User: The target is a bacterial DNA alkylation repair protein.

Target sequence: MINNIVSTYAFIKKGQVKDTFKIAEILLYDEHELINKAVGSWIREAGKKDREKLLAFLDQHGKSMPRVTLRMAIEKQDPEQRDYYMKLKP

Starting binder: NEEEEEEEELDDETLERLLKVFRRLRDALENDPNASSDLLIMVKAVIVLIKRYRKAKNKGENTKRLKQALLAGMDTFLISYIEEEEEEAEEQ

Here is the predicted structure of the unmutated complex.
Amino acid sequence: MINNIVSTYAFIKKGQVKDTFKIAEILLYDEHELINKAVGSWIREAGKKDREKLLAFLDQHGKSMPRVTLRMAIEKQDPEQRDYYMKLKP
Amino acid sequence: NEEEEEEEELDDETLERLLKVFRRLRDALENDPNASSDLLIMVKAVIVLIKRYRKAKNKGENTKRLKQALLAGMDTFLISYIEEEEEEAEEQ
């Protein structure tokens, strides 16, 4: 299973955009619930590699992004930071 | 050139193979009581993005942004899947 995924992914991965946060912005305000959750997971995982960019992204978009996206994006941050960003409202 | 490859459209055969693979992954994860809900969400989102890509292609619409999103979704899933398999092997 995993080998088939890796082979298929490698075939089309050339040209992968390096900045996941910019890709997340493309779909940040999508109306589909699954996309909202998936974008949140993309932001969370990218934040593991670059916490400073995560916080900058949240400072810029945290008030307006879908709440489920925000909740998933910050779930690995400490409780004080999660509370701060969840209280940012439009 | 990587920029030229990012603008290259995925053909119907590739899209159908990806769709079959991710539908099988979805079914496997839904039937696994130990499966991560995050992995299932990621797989389901990739399926949505494949369908959106194909629809845009069939309409002659620009597919560059959808291709980037699809690749990001697959990349995030693959990384998370490998990390979870490594964690399970360590726990026995």

Every structure and binding outcome here is computed, not measured.

The first step is V21T/R52H. Binder V21 rests against target I5, and binder R52 forms a salt bridge with target D30. Tell me plainly whether this helps or harms binding.

Model: It harms predicted binding greatly, so the start remains the reference. No reliable bound arrangement emerges. Threonine makes a hydrophobic contact more polar, and histidine is shorter than arginine and mostly uncharged, so either edit could be responsible.

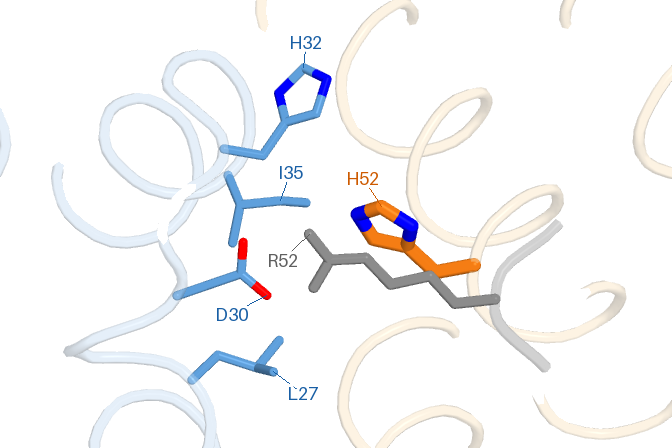
R52H near target L27, D30, H32 and I35, with the old side chain gray, the new one orange and target residues blue. In every panel, a dashed line is a polar contact in that particular model; some don't hold up in repeat predictions, and the text doesn't count them.

User: In L25A/M42Q, binder L25 touches target M1 and I5, while binder M42 grazes target S41 and R44. Is it correct that this variant outperforms the reference?

Model: Correct; it is predicted to outperform it, and becomes the reference. A25 retains only target M1, Q42 settles against target S41, and binder D38 gains a hydrogen bond to that serine. Glutamine may suit this polar spot, though neither edit is tested alone.

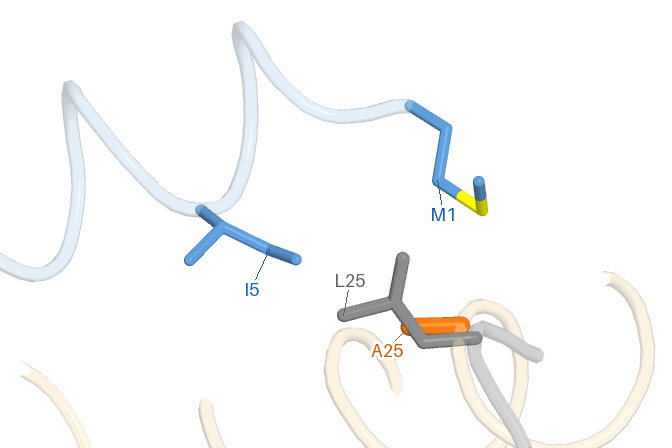
L25A beside target M1 and I5.

User: Characterise the outcome of A28S/L71K, where binder A28 touches target M1 and binder L71 touches target I12.

Model: Impaired binding, as modelled. Neither new residue holds a steady contact, and the binder shifts, losing contacts with target I5, T8 and I12. Putting polar groups against hydrophobic partners is a plausible cause.

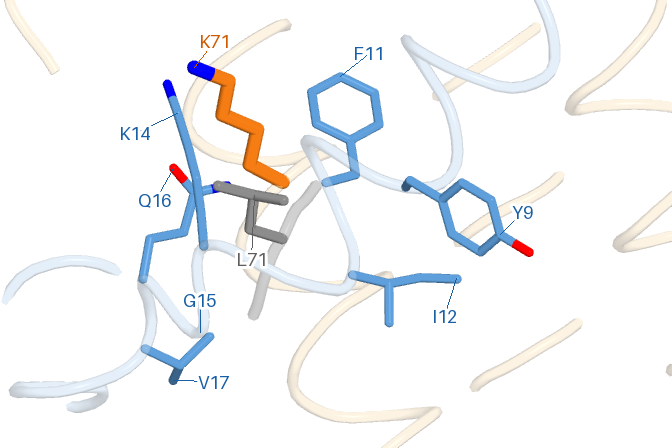
L71K near target Y9, I12 and Q16.

User: Binder A69, in helix 3, sits against target L27 and W42. Would A69W be worth keeping?

Model: No, predicted binding declines sharply, and no dependable pose is found. The bulky indole probably cannot fit where a methyl group sat.

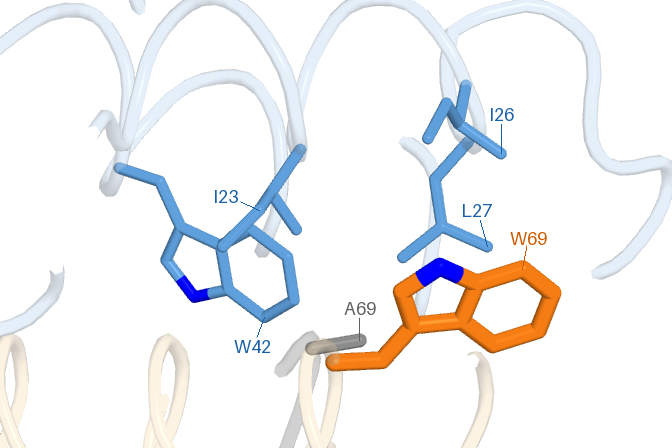
A69W among target I23, I26, L27 and W42.

User: Binder A72, a turn further along, touches target W42. Does A72L help or harm?

Model: It helps in the prediction and joins the reference. Leucine reaches target T20, I23 and A24 as well as W42, apparently filling hydrophobic space that alanine leaves empty.

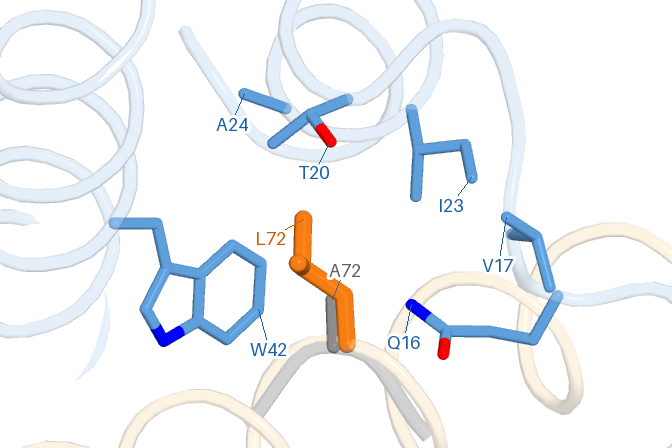
A72L with target T20, I23, A24 and W42.

User: Binder T76 lies against target W42 and E45. Is it correct that T76L outperforms the reference?

Model: Correct, by the computed result, and it is carried forward. L76 meets target Q16, D19, I23 and W42, probably extending the hydrophobic cluster. The binder shifts: helix 1 gives up contacts with target I5 and T8, while binder Q42 hydrogen-bonds to target S41 and W42.

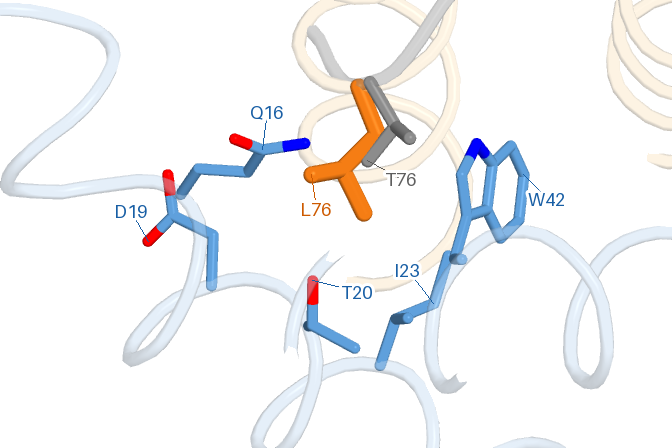
T76L with target Q16, D19, I23 and W42, the old binder overlaid on the new pose.

User: Binder L72 now touches target D19, K22 and I23. Characterise the outcome of L72R.

Model: Predicted binding is impaired. Arginine keeps target I23 and hydrogen-bonds to target T20 and the K18 backbone, but the binder moves and its A69 leaves target I26. The new polar bonds seem a poor exchange for leucine's fit.

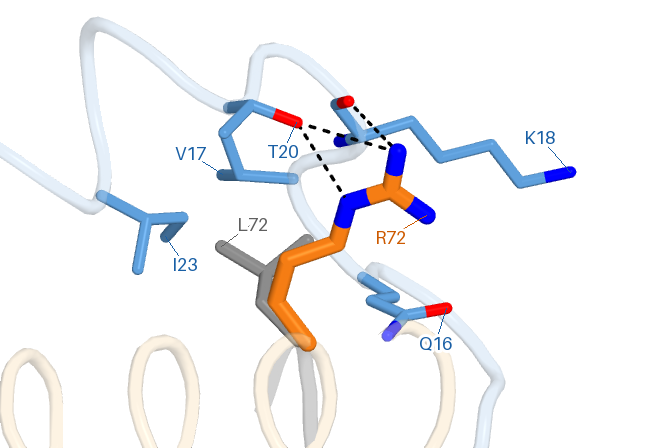
L72R near target K18, T20 and I23, with the old binder superimposed.

User: Binder R52 pairs with target D30, and binder R65 leans on target I26. Would R52F/R65W be worth adopting?

Model: No, modelled binding falls steeply. F52 touches target H32 and I35, and W65 touches target K22 and I26, but the salt bridge and binder Q42's hydrogen bonds disappear. Both pairs that remove R52 fare badly, suggesting its charge matters without isolating it.

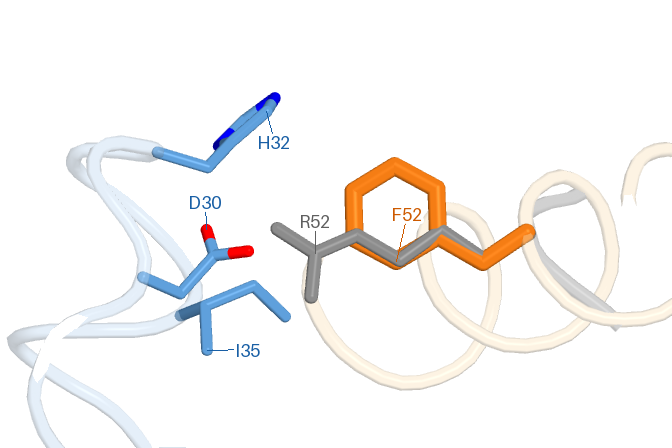
R52F near target D30, H32 and I35, with the old binder superimposed.

User: Binder G73 only brushes target I23 and W42. Tell me plainly what G73Y does to binding.

Model: It harms it severely in the prediction. Tyrosine contacts target L27 and W42, but binder L72 loses target D19 and K22 as the pose moves. The ring may wedge helix 3 out of place.

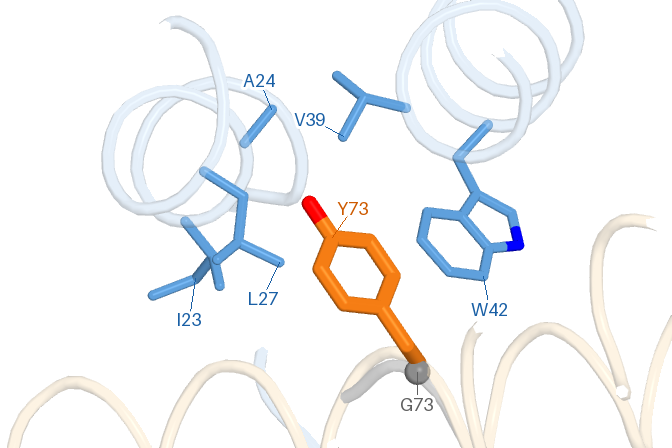
G73Y among target I23, L27 and W42, with the old binder superimposed.

User: I41F/G73I changes that glycine along with binder I41, which touches target K37 and A38. Does it outperform the reference?

Model: No, it is predicted to underperform. F41 keeps only target K37, I73 presses on target I23 and W42, and binder V48 and I79 lose contacts. Crowding at position 73 would fit the tyrosine result, although F41 may contribute.

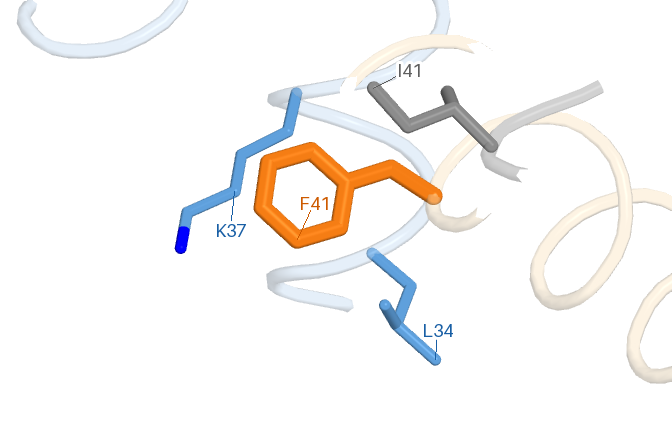
I41F beside target L34 and K37, with the old binder superimposed.

User: Binder A45, in helix 2, lightly touches target L34, I35 and A38. Characterise the outcome of A45P.

Model: Heavily impaired binding, as computed. Proline contacts target A38, but binder Q42 loses both hydrogen bonds. Lacking a backbone NH, proline likely distorts the helix.

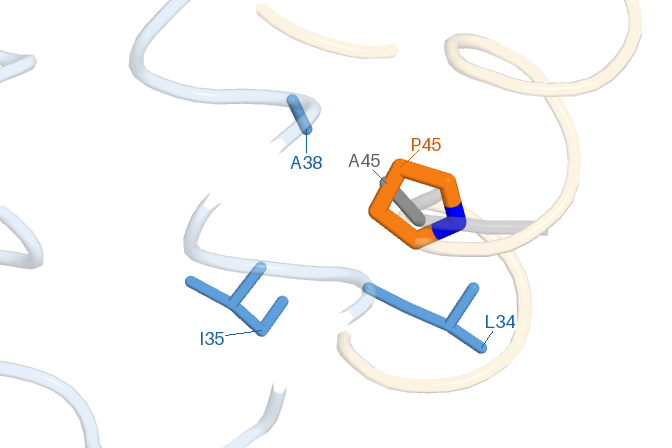
A45P near target L34, I35 and A38, with the old binder superimposed.

User: Binder K44 lies along target L34. Would K44V be worth keeping?

Model: No, predicted binding drops a long way. Valine still touches target L34, yet the binder shifts and loses contacts with target D19, I26 and W42. Valine's weaker preference for helices might matter; the local contact doesn't explain it.

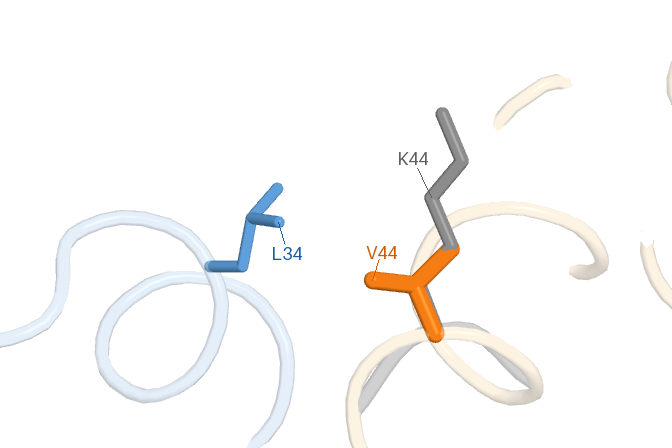
K44V beside target L34, with the old binder superimposed.

User: Binder I82, late in helix 3, rests on target Y9. Does I82N help or harm?

Model: It harms modelled binding badly. Asparagine finds no lasting partner, and binder L72 slips off target D19 and K22. Hydrophobic contact with the tyrosine ring probably anchors this end of the helix.

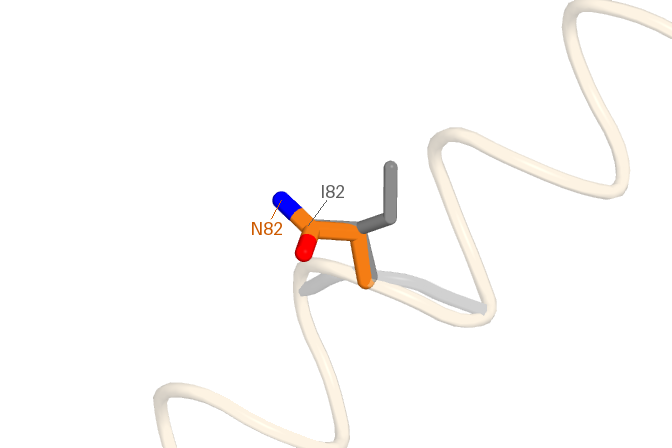
I82N with the old binder superimposed and no target residue near enough to draw.

User: Binder I79 contacts target I12 and Q16. Is it correct that I79M outperforms the reference?

Model: Incorrect; it is predicted to fall far short. Methionine merely skims target K49, and binder A69 and L72 lose contacts too. Both side chains are hydrophobic, so isoleucine's branched shape may be what counts.

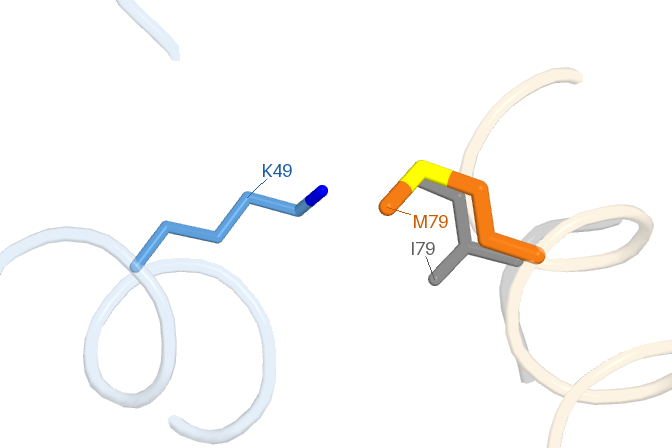
I79M near target K49, with the old binder superimposed.

User: Binder Q42 hydrogen-bonds to target S41 and W42, and binder A45 skirts target L34, I35 and A38. Characterise the outcome of Q42R/A45E.

Model: Greatly impaired predicted binding, in a different pose. R42 bonds to target S41 but not W42, while E45 touches target L34 and bonds to the A38 backbone. Two larger, charged residues may not fit here, but their effects cannot be separated.

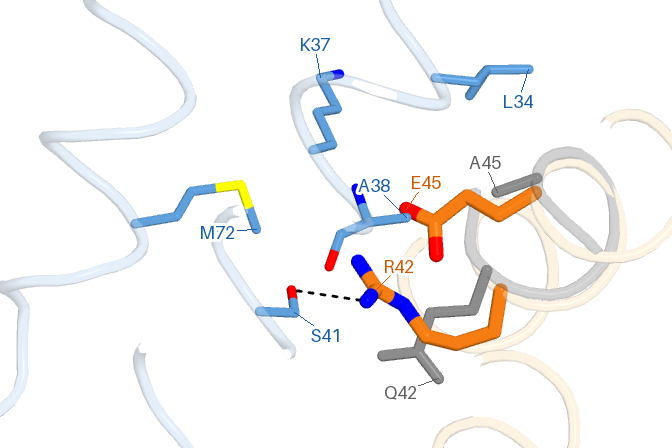
Q42R/A45E near target L34, A38 and S41, with the old binder superimposed.

User: Would I41W be worth keeping, given that binder I41 touches target K37 and A38?

Model: Not especially; predicted binding barely changes, so isoleucine stays. Tryptophan keeps target K37 and trades A38 for M72. This position seems to have room for bulk without rewarding it.

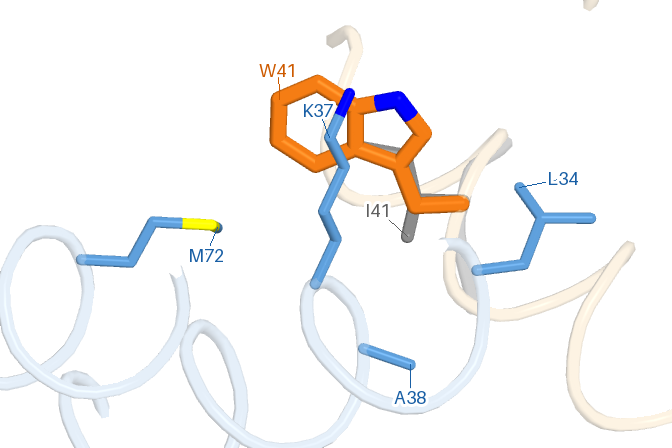
I41W with target K37, A38 and M72.

User: L72A restores the alanine where binder L72 touches target D19, K22 and I23. Does it help or harm?

Model: It harms computed binding. Alanine reaches only target I23, and binder R65 and A69 both leave target I26. Leucine's reach evidently still matters with binder L76 present.

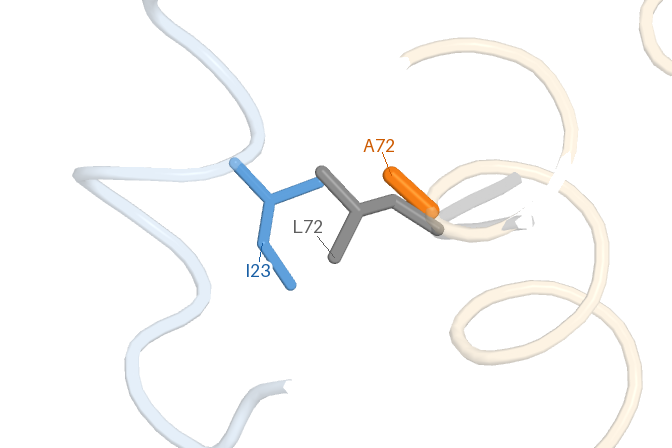
L72A beside target I23, with the old binder superimposed.

User: Binder Q42 bonds to target S41 and W42 and also rests against that tryptophan. Is it correct that Q42N outperforms the reference?

Model: Incorrect; it underperforms in the prediction. Asparagine keeps both hydrogen bonds but no longer packs against target W42, and binder A69 and L72 lose contacts. The shorter side chain may satisfy those bonds only by moving the binder.

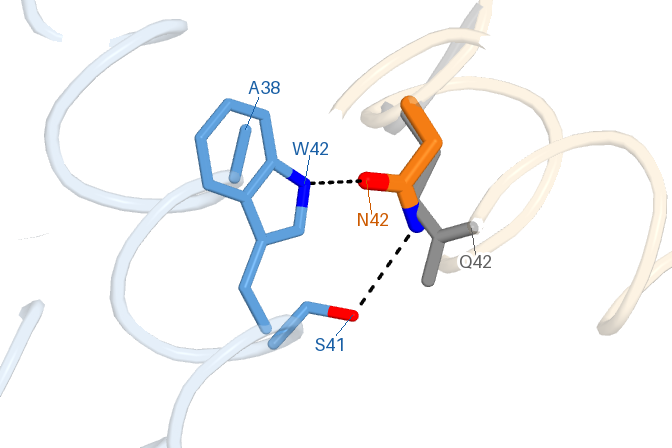
Q42N with target A38, S41 and W42, the old binder superimposed.

User: Binder L49 nestles against target L27 and I35. Characterise the outcome of L49F.

Model: Strongly impaired binding, as modelled. Phenylalanine adds target W42 to those partners, but binder Q42 loses that tryptophan and binder V48 loses target H32. The ring probably overfills the site and displaces its neighbours.

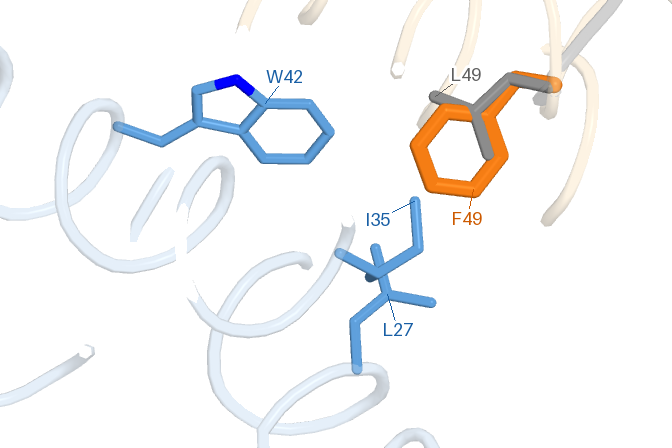
L49F among target L27, I35 and W42, with the old binder superimposed.

User: Which design is best overall, and what does this target want?

Model: The best carries L25A/M42Q/A72L/T76L. It is predicted to bind far better than the start, with a confidently modelled interface.

Its sequence: NEEEEEEEELDDETLERLLKVFRRARDALENDPNASSDLLIQVKAVIVLIKRYRKAKNKGENTKRLKQALLLGMDLFLISYIEEEEEEAEEQ

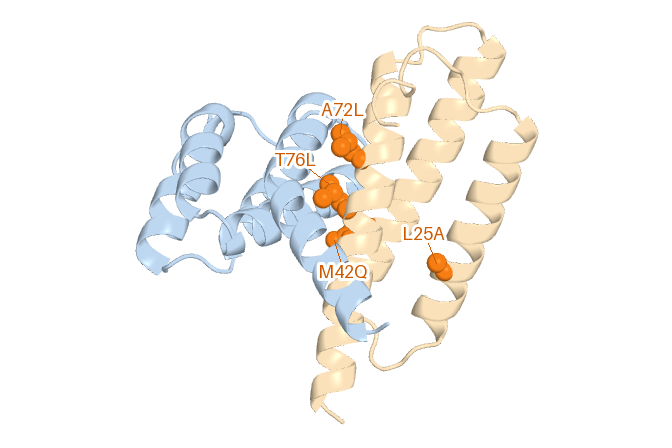
The final complex, with the target pale blue, the binder pale orange and side chains that differ from the start as orange spheres.

The predictions favor an interface carried by binder helices 2 and 3 over the target's hydrophobic patch of I23, I26, L27, I35 and W42. On the binder, they prefer leucine at 49, 72 and 76, small residues at 69 and 73, and isoleucine at 79 and 82, facing target I12 and Y9 respectively.

Around that core, they favor binder Q42 bonding to target S41 and W42, and retaining binder K44 and A45 near target L34. The salt bridge from binder R52 to target D30 looks worth preserving, though that evidence comes from paired edits. Binder position 41 tolerates tryptophan.

They disfavor aromatic bulk at binder 49, 69 and 73, proline at 45, arginine at 72 and asparagine at 82. A new contact often accompanies weaker predicted binding when the binder shifts and loses others, so the favored side chains are those that fit alongside their neighbours.